# A Two-Helix Minibinder on a Phage Tail Assembly Chaperone

The surface covered here is a groove-like patch where helices and loops of the target meet. Part of it is greasy, lined with methionine, leucine, valine and a tyrosine. Around this lie charged side chains of both signs and stretches of exposed backbone. A binder therefore has to bury hydrophobic groups while finding partners for polar ones. The target is a phage tail assembly chaperone from Weissella, and the sequence shown may be one domain of it.

Target sequence: MNIKVEQLAKKPFEVKGSVKNLKKTYIFQKEMAQMETLTEDNQGIEVFDAMADMIEKLIDYIDTMLHLTDKQREALEDLEQQEVINIAQYIAMKIMGMDDADIKKALSGEEESDEGLVTPEAE

The binder is a minibinder of 69 residues whose two helices both touch the target.

Starting design: SRRRRRRRRRRQAHFLRVLIEWKRDWIEEKREEVRESGDEEEVEEIEEAIEIKAESLRDDEELLRKVLQ

In helix 1 of the binder, Phe15 sits against the target's Met93, Ala106 and Leu107, Val18 against Lys105 and Ala106, and Leu19 against Met98. Trp22 covers Met96, Gly97 and Met98 and also contacts Asp102, with an H-bond to it. His14 has an H-bond to the backbone of Lys105, while Arg10 and Arg11 form salt bridges with Asp114 and Glu110. In helix 2, Glu48 touches Val19, Ile52 covers Leu22, Lys23 and Tyr26, and Lys53 has an H-bond to the backbone of Met96. Ser56 and Asp59 both meet Tyr26.

Structures and affinity changes alike are computed, not measured, and whether any of these designs really binds is unknown. Each mutant below is compared with the best design so far.

## F15W/K53Y

The first mutant changes Phe15 in helix 1 to tryptophan and Lys53 in helix 2 to tyrosine. Predicted affinity decreases, so the starting design stays in place. Trp15 still touches the target's Met93 and Ala106 but loses Leu107. Tyr53 keeps the H-bond to the backbone of Met96 and adds contact with Leu22. Elsewhere, the binder's Arg11 loses its salt bridge with Glu110. Tryptophan's extra bulk may fit poorly at position 15, but the pair leaves the two effects tangled.

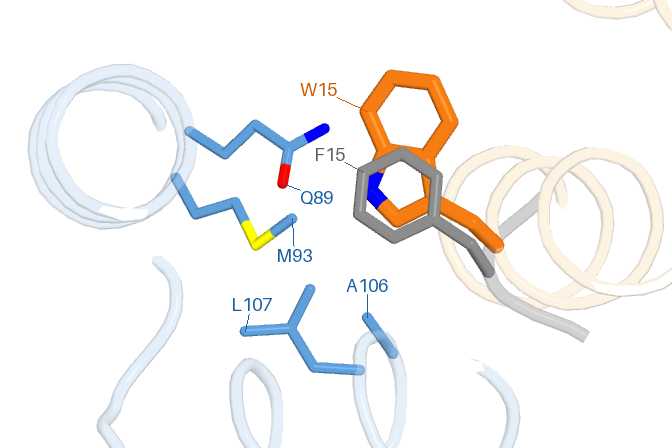
F15W beside the target's Gln89, Met93, Ala106 and Leu107, with the old side chain in gray, the new one in orange and the target's residues in blue. These views use one predicted model apiece and draw its polar contacts as dashes; the discussion ignores those that don't recur across predictions.

## V18R/E45K

Here Val18, in the middle of helix 1, becomes arginine, and Glu45, near the start of helix 2, becomes lysine. Predicted affinity is lower, and neither mutation is kept. Before the change, Val18 nestles against the target's Lys105 and Ala106, whereas Glu45 has no lasting contact. The mutant's placement on the target is too uncertain for its new contacts to be read. One plausible reason for the drop is that Arg18 puts a positive charge where valine had been next to Lys105.

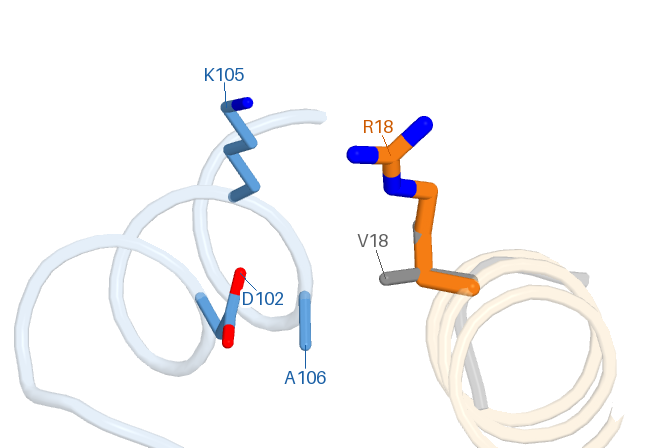
V18R near the target's Asp102, Lys105 and Ala106.

## R7N/E48D

This mutant shortens two charged residues: Arg7 near the start of helix 1 becomes asparagine, and Glu48 in helix 2 becomes aspartate. Predicted affinity is essentially unchanged, and the best design so far remains the start. Arg7 only grazes the target's Glu110, and Asn7 does not hold on to anything. Asp48, one carbon shorter than glutamate, no longer reaches Val19. Arg11's salt bridge with Glu110 also disappears. These losses together cost little in the prediction, perhaps because such exposed contacts are weak.

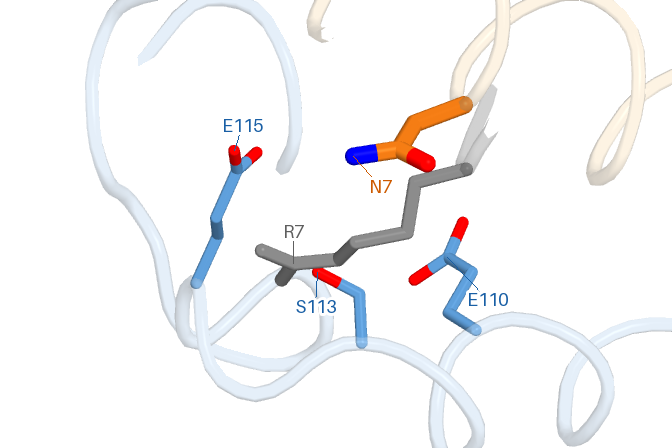
R7N near the target's Glu110, Ser113 and Glu115.

## R11K/A49M

Arg11 in helix 1 becomes lysine, and Ala49 in helix 2 becomes methionine. Predicted affinity increases, and this mutant becomes the best design so far. Lys11 trades the salt bridge with the target's Glu110 for contact with Gly109 and Glu110 and an H-bond to the backbone of Glu110. Ala49 had no steady contact, whereas Met49 lies against Val19 and Leu22. His14 gains an H-bond to Ser108, and Glu45 now touches Val19. The larger hydrophobic side chain at 49 probably helps by covering greasy surface, though the pair does not separate it from Lys11.

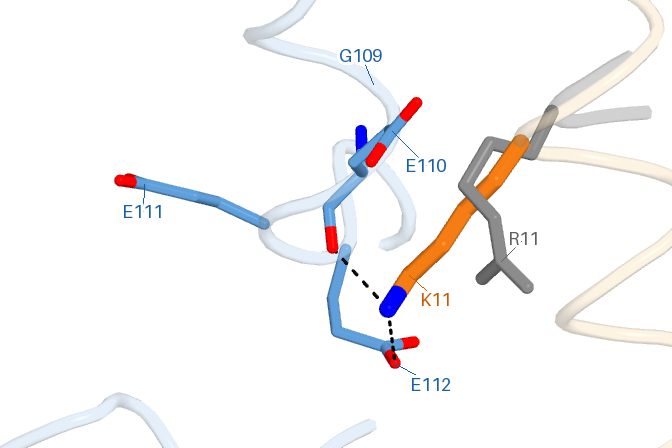
R11K beside the target's Gly109, Glu110, Glu111 and Glu112.

## K11L/H14E

Two helix 1 residues facing the same stretch of target change together: Lys11 to leucine and His14 to glutamate. Predicted affinity falls sharply, and both mutations are dropped. Leu11 keeps its contact with the target's Gly109 and Glu110 but loses the H-bond to the backbone of Glu110. His14 gives up more: H-bonds to Ser108 and to the backbone of Lys105, plus contact with Gly109, while Glu14 holds nothing steadily. A new salt bridge between the binder's Arg8 and the target's Glu40 does not make up the difference. The emptied position 14 is the likelier culprit, although the pair cannot prove it.

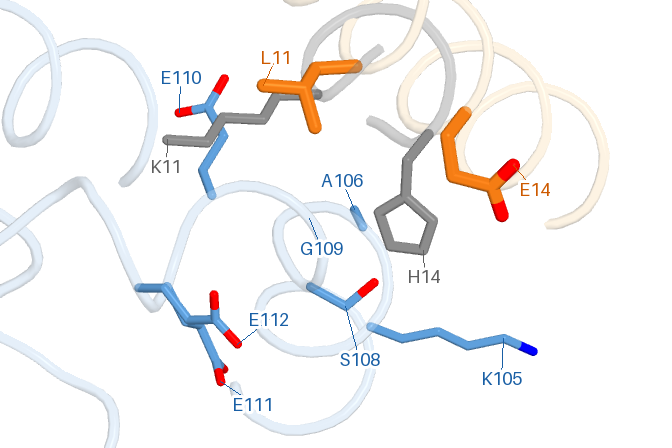
K11L and H14E near the target's Lys105, Ala106, Ser108, Gly109, Glu110, Glu111 and Glu112.

## Q12N/L63H

Gln12 in helix 1 becomes asparagine, and Leu63, late in helix 2, becomes histidine. Predicted affinity hardly moves, so the best design so far is unchanged. Asn12 preserves the H-bond to the target's Glu36. Leu63 has no steady partner, and His63 does little more than graze Ala33 and Glu36. The flat result fits the chemistry, since asparagine carries the same amide group as glutamine on a shorter chain.

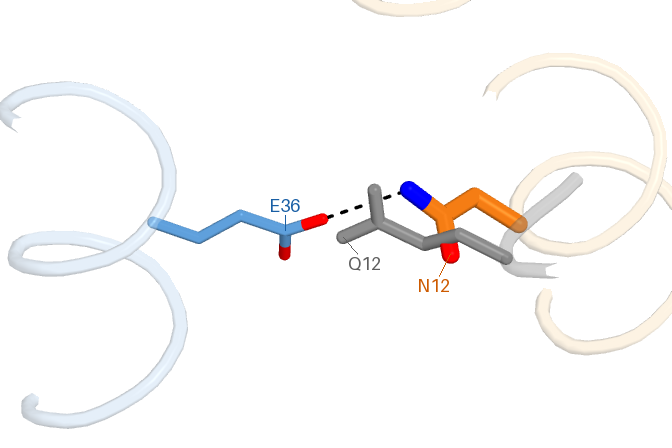
Q12N beside the target's Glu36.

## K23A

The binder's Lys23, in helix 1, is cut back to alanine in a single mutation. Predicted affinity stays about level, and lysine is retained. Lys23 lies against the target's Met96, a contact alanine is too short to keep. In helix 2, the binder's Glu48 loses contact with the target's own Lys23, while Asp59 gains a salt bridge with Lys30. Because this mutation stands alone, it suggests that the binder's Lys23 contributes little, unless the gain at Asp59 hides a small loss.

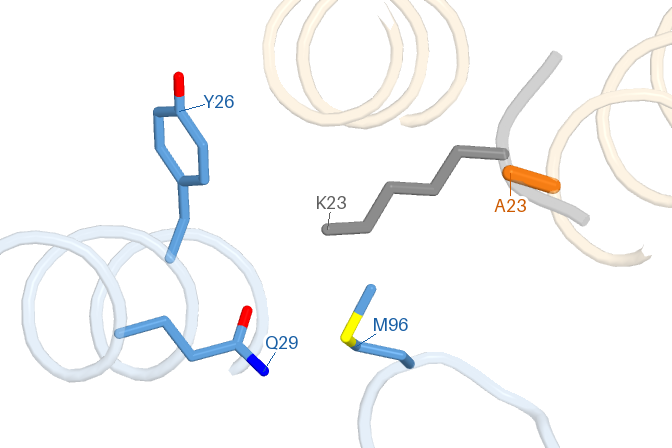
K23A in the binder, near the target's Tyr26, Gln29 and Met96.

## M49K

Position 49 in helix 2 changes again, this time from methionine to lysine and with nothing else altered. Predicted affinity is higher, and Lys49 enters the best design so far. It keeps methionine's contacts with the target's Val19 and Leu22 and adds an H-bond to the backbone of Gly17. Two lesser contacts disappear, Glu45 with Val19 and Glu48 with the target's Lys23. The gain probably reflects lysine's mixed character: a long carbon chain for the greasy surface and a charged tip for the exposed backbone.

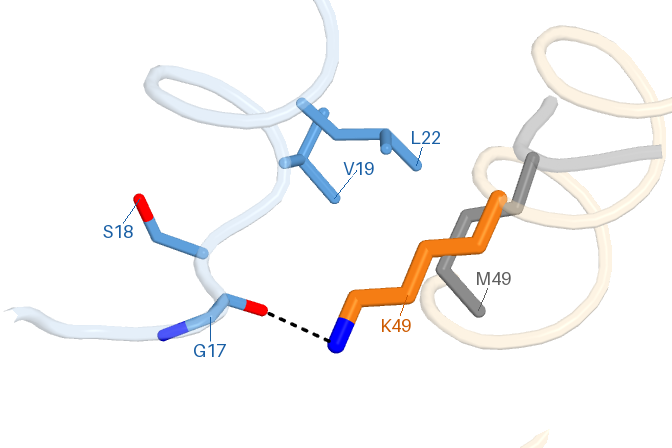
M49K beside the target's Gly17, Ser18, Val19 and Leu22.

## K11I/L19M

Both mutations fall in helix 1: Lys11 becomes isoleucine and Leu19 becomes methionine. Predicted affinity increases, and the pair is carried forward. Ile11 still covers the target's Gly109 and Glu110 but lacks the H-bond to the backbone of Glu110. Leu19 touches only Met98, whereas Met19 reaches Met93, Met96 and Met98. A long, flexible side chain plausibly suits this methionine-rich surface, but Ile11 may share the credit.

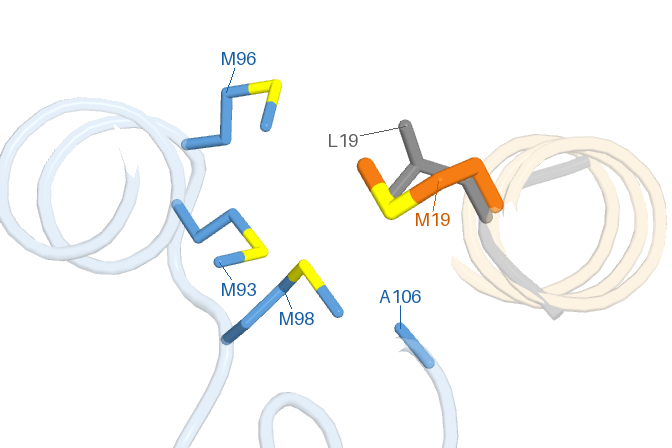
L19M among the target's Met93, Met96, Met98 and Ala106.

## F15W

Tryptophan returns at position 15 in helix 1, now as the only mutation. Predicted affinity is lower, so Phe15 stays. Phenylalanine touches the target's Met93, Ala106 and Leu107, but tryptophan holds only Ala106. With no second mutation to share the blame, the drop belongs to this swap. The likely reason is size: the larger ring system seems not to settle where phenylalanine does.

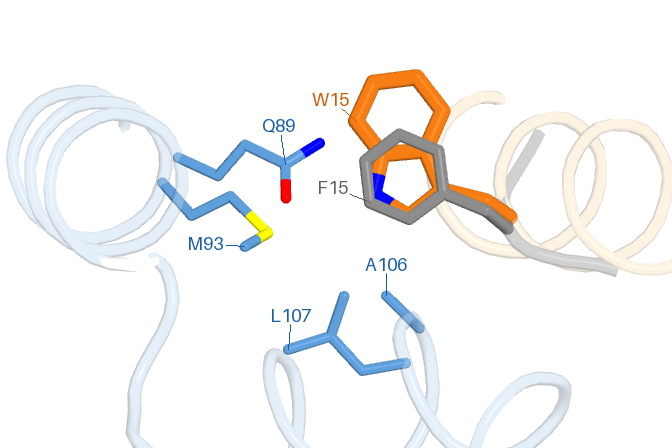
F15W beside the target's Gln89, Met93, Ala106 and Leu107, in the single mutant.

## Q12R/S56A

Gln12 in helix 1 becomes arginine, and Ser56 in helix 2 becomes alanine. Predicted affinity is about the same, and neither mutation is adopted. Gln12 now merely brushes the target's Glu36, while Arg12 forms salt bridges with Glu36 and Glu40. Ala56 keeps serine's contact with Tyr26, and the neighboring Glu55 gains an H-bond to that tyrosine. On contacts alone one might expect a gain. Exposed salt bridges often add little, which may be the case here.

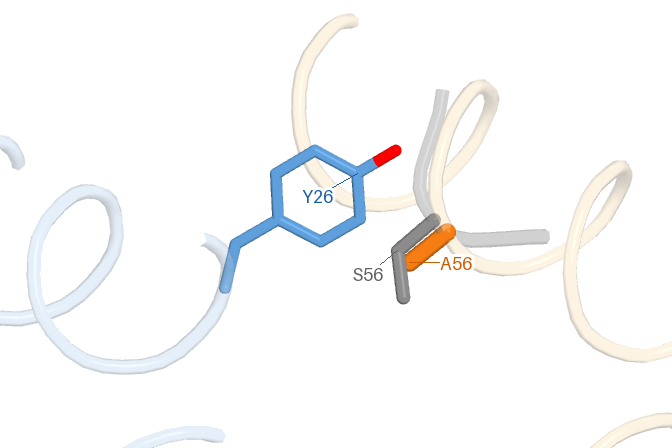
S56A beside the target's Tyr26.

## I11F/F15W

Two aromatic residues enter helix 1, one turn apart: Ile11 becomes phenylalanine and Phe15 becomes tryptophan. Predicted affinity drops steeply, and the best design so far stands. Phe11 adds the target's Leu107 to the contacts with Gly109 and Glu110, but Trp15 again keeps only Ala106. His14 loses its H-bond to Ser108. New salt bridges, Arg8 with Glu36 and Asp59 with Lys30, do not compensate. The fall exceeds that of F15W alone, so the two bulky rings may be harder to accommodate together.

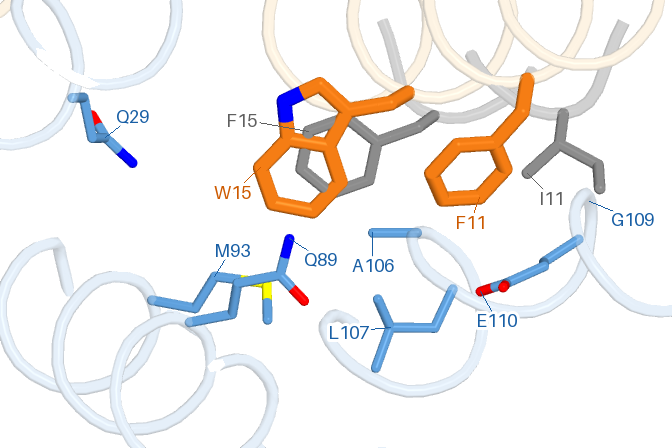
I11F and F15W near the target's Gln29, Gln89, Met93, Ala106, Leu107, Gly109 and Glu110.

## I11T/V18G

Ile11 becomes threonine and Val18 becomes glycine, both in helix 1. Predicted affinity is far lower, and both are rejected. Thr11 touches the target's Glu110 but not Gly109. Gly18, with no side chain, abandons Lys105 and Ala106. Between them, His14 loses its H-bonds to Ser108 and to the backbone of Lys105. Glycine also makes helices more flexible, which may explain why the damage spreads, but the pair does not isolate its share.

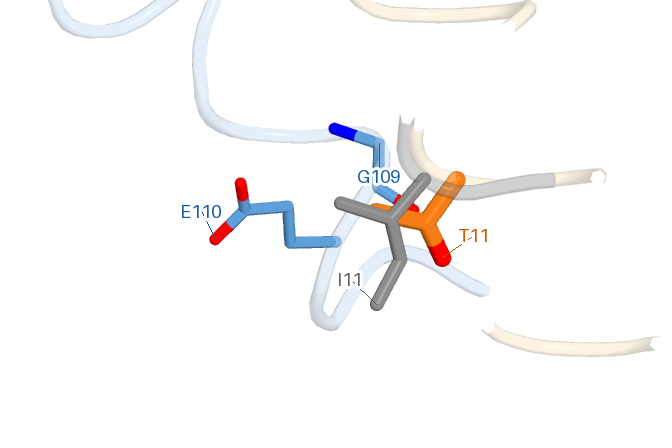
I11T beside the target's Gly109 and Glu110.

## I11F/E55L

Phenylalanine is tried again at position 11 in helix 1, now with Glu55 in helix 2 changed to leucine. Predicted affinity is roughly unchanged, and the best design so far keeps Ile11 and Glu55. Phe11 gains the target's Leu107 and loses Glu110, still touching Gly109. Leu55 keeps glutamate's contact with Tyr26, while His14 loses contact with Gly109. Phenylalanine is evidently tolerable at 11 in this setting, perhaps because it is hydrophobic like isoleucine, though Leu55 could be masking a small effect.

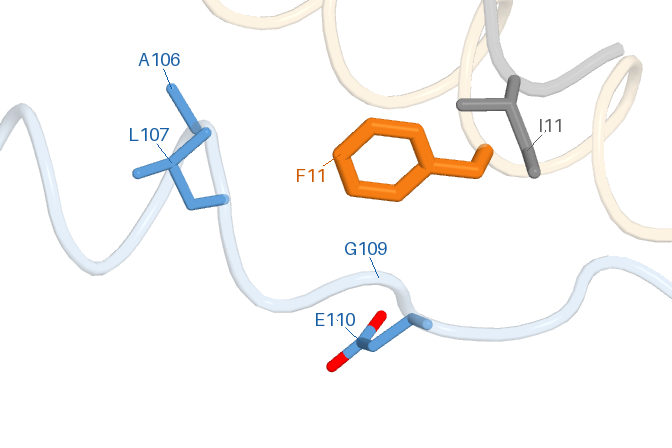
I11F beside the target's Ala106, Leu107, Gly109 and Glu110.

## E48G/K53E

Two helix 2 residues that face the target change: Glu48 to glycine and Lys53 to glutamate. Predicted affinity plunges, and neither is kept. In the best design so far, Glu48 touches the target's Val19, and Lys53 covers Met96 with an H-bond to its backbone. The mutant has no reliable predicted placement, so its contacts cannot be compared. Reversing the charge at 53 probably disrupts that anchor, but Gly48 could contribute too.

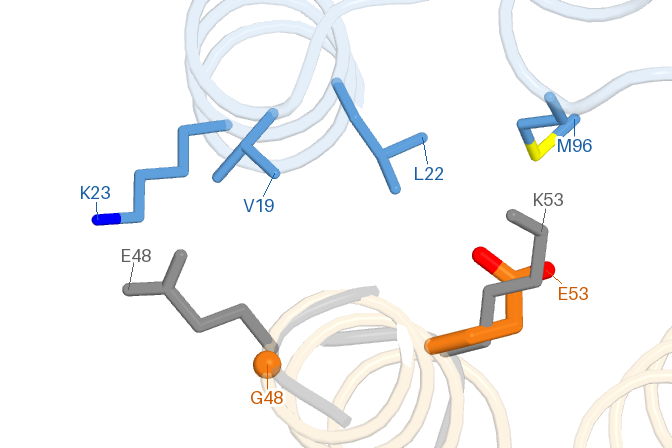
E48G and K53E near the target's Val19, Leu22, Lys23 and Met96, with the mutant laid onto the earlier design's pose.

## W26L/E45Y

Trp26 in helix 1 becomes leucine, and Glu45 in helix 2 becomes tyrosine. Predicted affinity is far lower, and both original residues stay. The old contacts do not explain so large a fall: Trp26 just grazes the target's Met96, and Glu45 just grazes Val19. The mutant's position on the target is also unclear. Perhaps the large Trp26 helps hold the binder's own helices together, but that remains a guess.

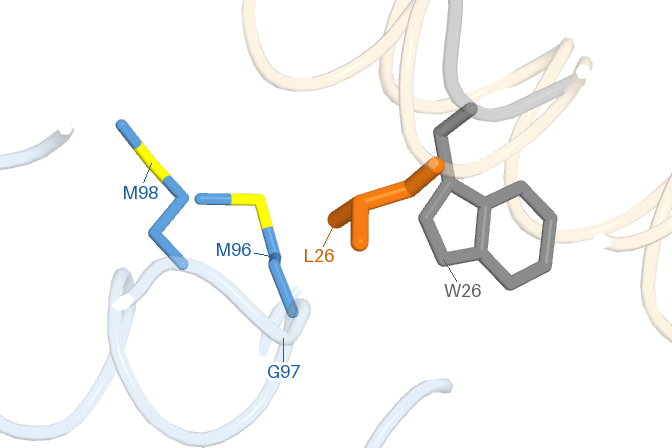
W26L near the target's Met96, Gly97 and Met98, with the mutant laid onto the earlier design's pose.

## E48D/K49L

Neighboring helix 2 residues change: Glu48 to aspartate and Lys49 to leucine. Predicted affinity decreases, leaving the best design so far as it was. Asp48 loses the target's Val19. Leu49 keeps Val19 but loses Leu22 and the H-bond to the backbone of Gly17. Lys53 no longer touches Met96, nor Glu55 Tyr26. New salt bridges, Arg7 with Asp114 and Asp59 with Lys30, do not offset this. The missing polar tip at 49 is a likely cause, since E48D came without a penalty in an earlier pair.

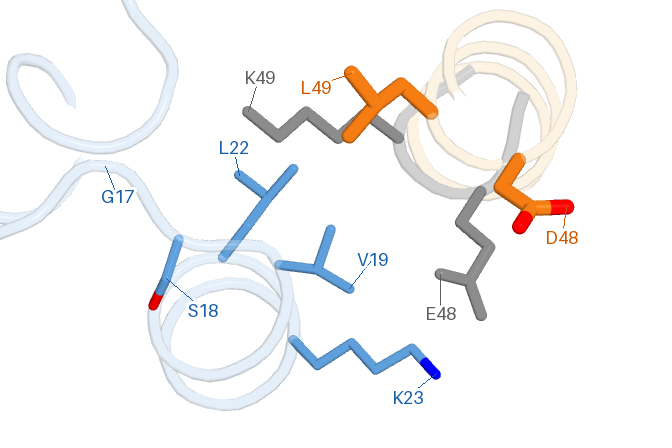
E48D and K49L beside the target's Gly17, Ser18, Val19, Leu22 and Lys23.

## R9Y/D59V

Arg9 in helix 1 becomes tyrosine, and Asp59 in helix 2 becomes valine. Predicted affinity is much lower, and the mutant is set aside. Arg9 has no steady contact with the target, but Asp59 has an H-bond to Tyr26. The new placement is too uncertain to interpret. Valine's side chain cannot form an H-bond, so losing that link is a reasonable suspect, though hardly a full explanation.

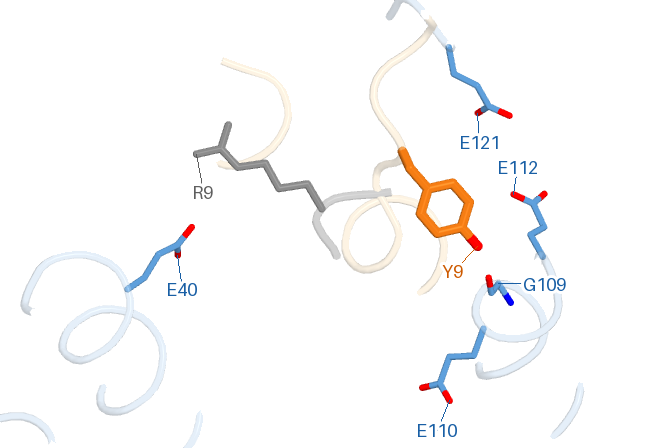
R9Y near the target's Glu40, Gly109, Glu110, Glu112 and Glu121, with the mutant laid onto the earlier design's pose.

## I11T/K49Q

Ile11 in helix 1 becomes threonine, and Lys49 in helix 2 becomes glutamine. Predicted affinity is lower, and neither change is taken up. Thr11 keeps contact with the target's Gly109 and Glu110 and even gains an H-bond to the backbone of Gly109. Gln49 still covers Val19 and Leu22 but loses the H-bond to the backbone of Gly17. Glu55 gains one to Tyr26. Losing lysine's longer, charged side chain may matter most, although Thr11 is also less hydrophobic than isoleucine.

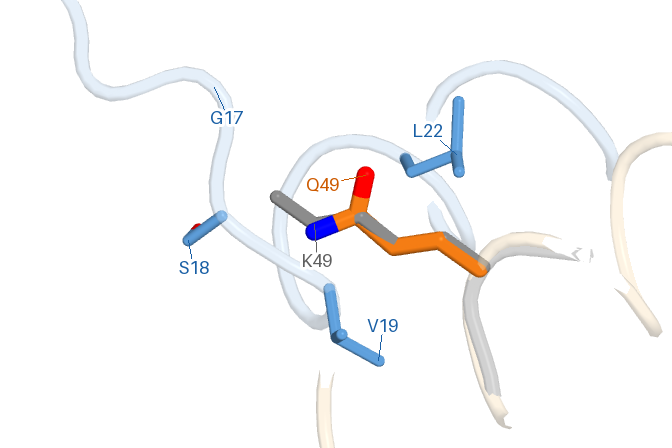
K49Q beside the target's Gly17, Ser18, Val19 and Leu22.

## The final design

The best design overall is the K11I/L19M mutant, which differs from the start by R11I, L19M and A49K. Its predicted affinity is far higher than the starting design's, and its interface is predicted with confidence.

Final design: SRRRRRRRRRIQAHFLRVMIEWKRDWIEEKREEVRESGDEEEVEEIEEKIEIKAESLRDDEELLRKVLQ

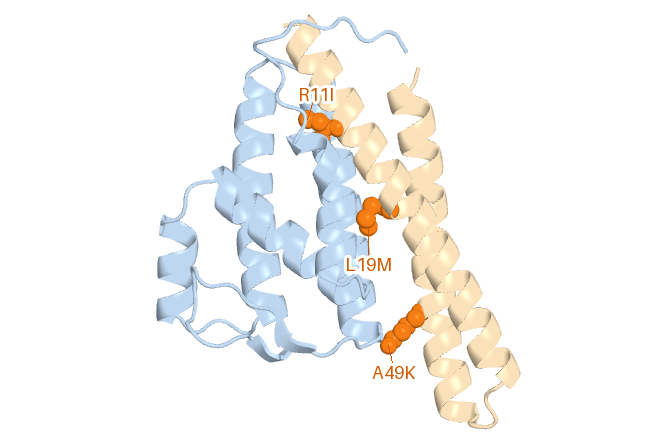
The whole final complex, with the target in pale blue, the binder in pale orange and the side chains that differ from the start as orange spheres.

## What this target wants from a binder

On helix 1, the predictions favor phenylalanine at 15, against the target's Met93, Ala106 and Leu107; tryptophan lowers predicted affinity even by itself. Methionine at 19 appears to suit the Met93, Met96 and Met98 cluster, though it was tested only alongside Ile11. Position 11 seems to want a hydrophobic side chain over Gly109 and Glu110. Isoleucine serves, phenylalanine gives mixed results, and threonine appears only in weaker pairs. A small hydrophobic residue such as Val18 looks suitable beside Lys105 and Ala106, and His14 is worth keeping for its polar contacts. Trp22, never varied, has the broadest contacts.

On helix 2, position 49 gives the clearest lesson. Lysine outranks methionine in a direct comparison, combining cover over Val19 and Leu22 with an H-bond to the backbone of Gly17, and the pairs with leucine or glutamine there also fall short. Ile52, untested, covers Leu22, Lys23 and Tyr26. Lys53 and Asp59 are best left alone, since every pair that altered them lost predicted affinity.

The predictions advise against oversized rings at 15, glycine within the helices, and charge changes at contact positions such as 14, 18 and 53, though the evidence on glycine and charge comes only from paired mutations. Trp26 also deserves caution despite its slight contact. Extra salt bridges at the rim, as with Arg12, are no substitute for a well-matched core.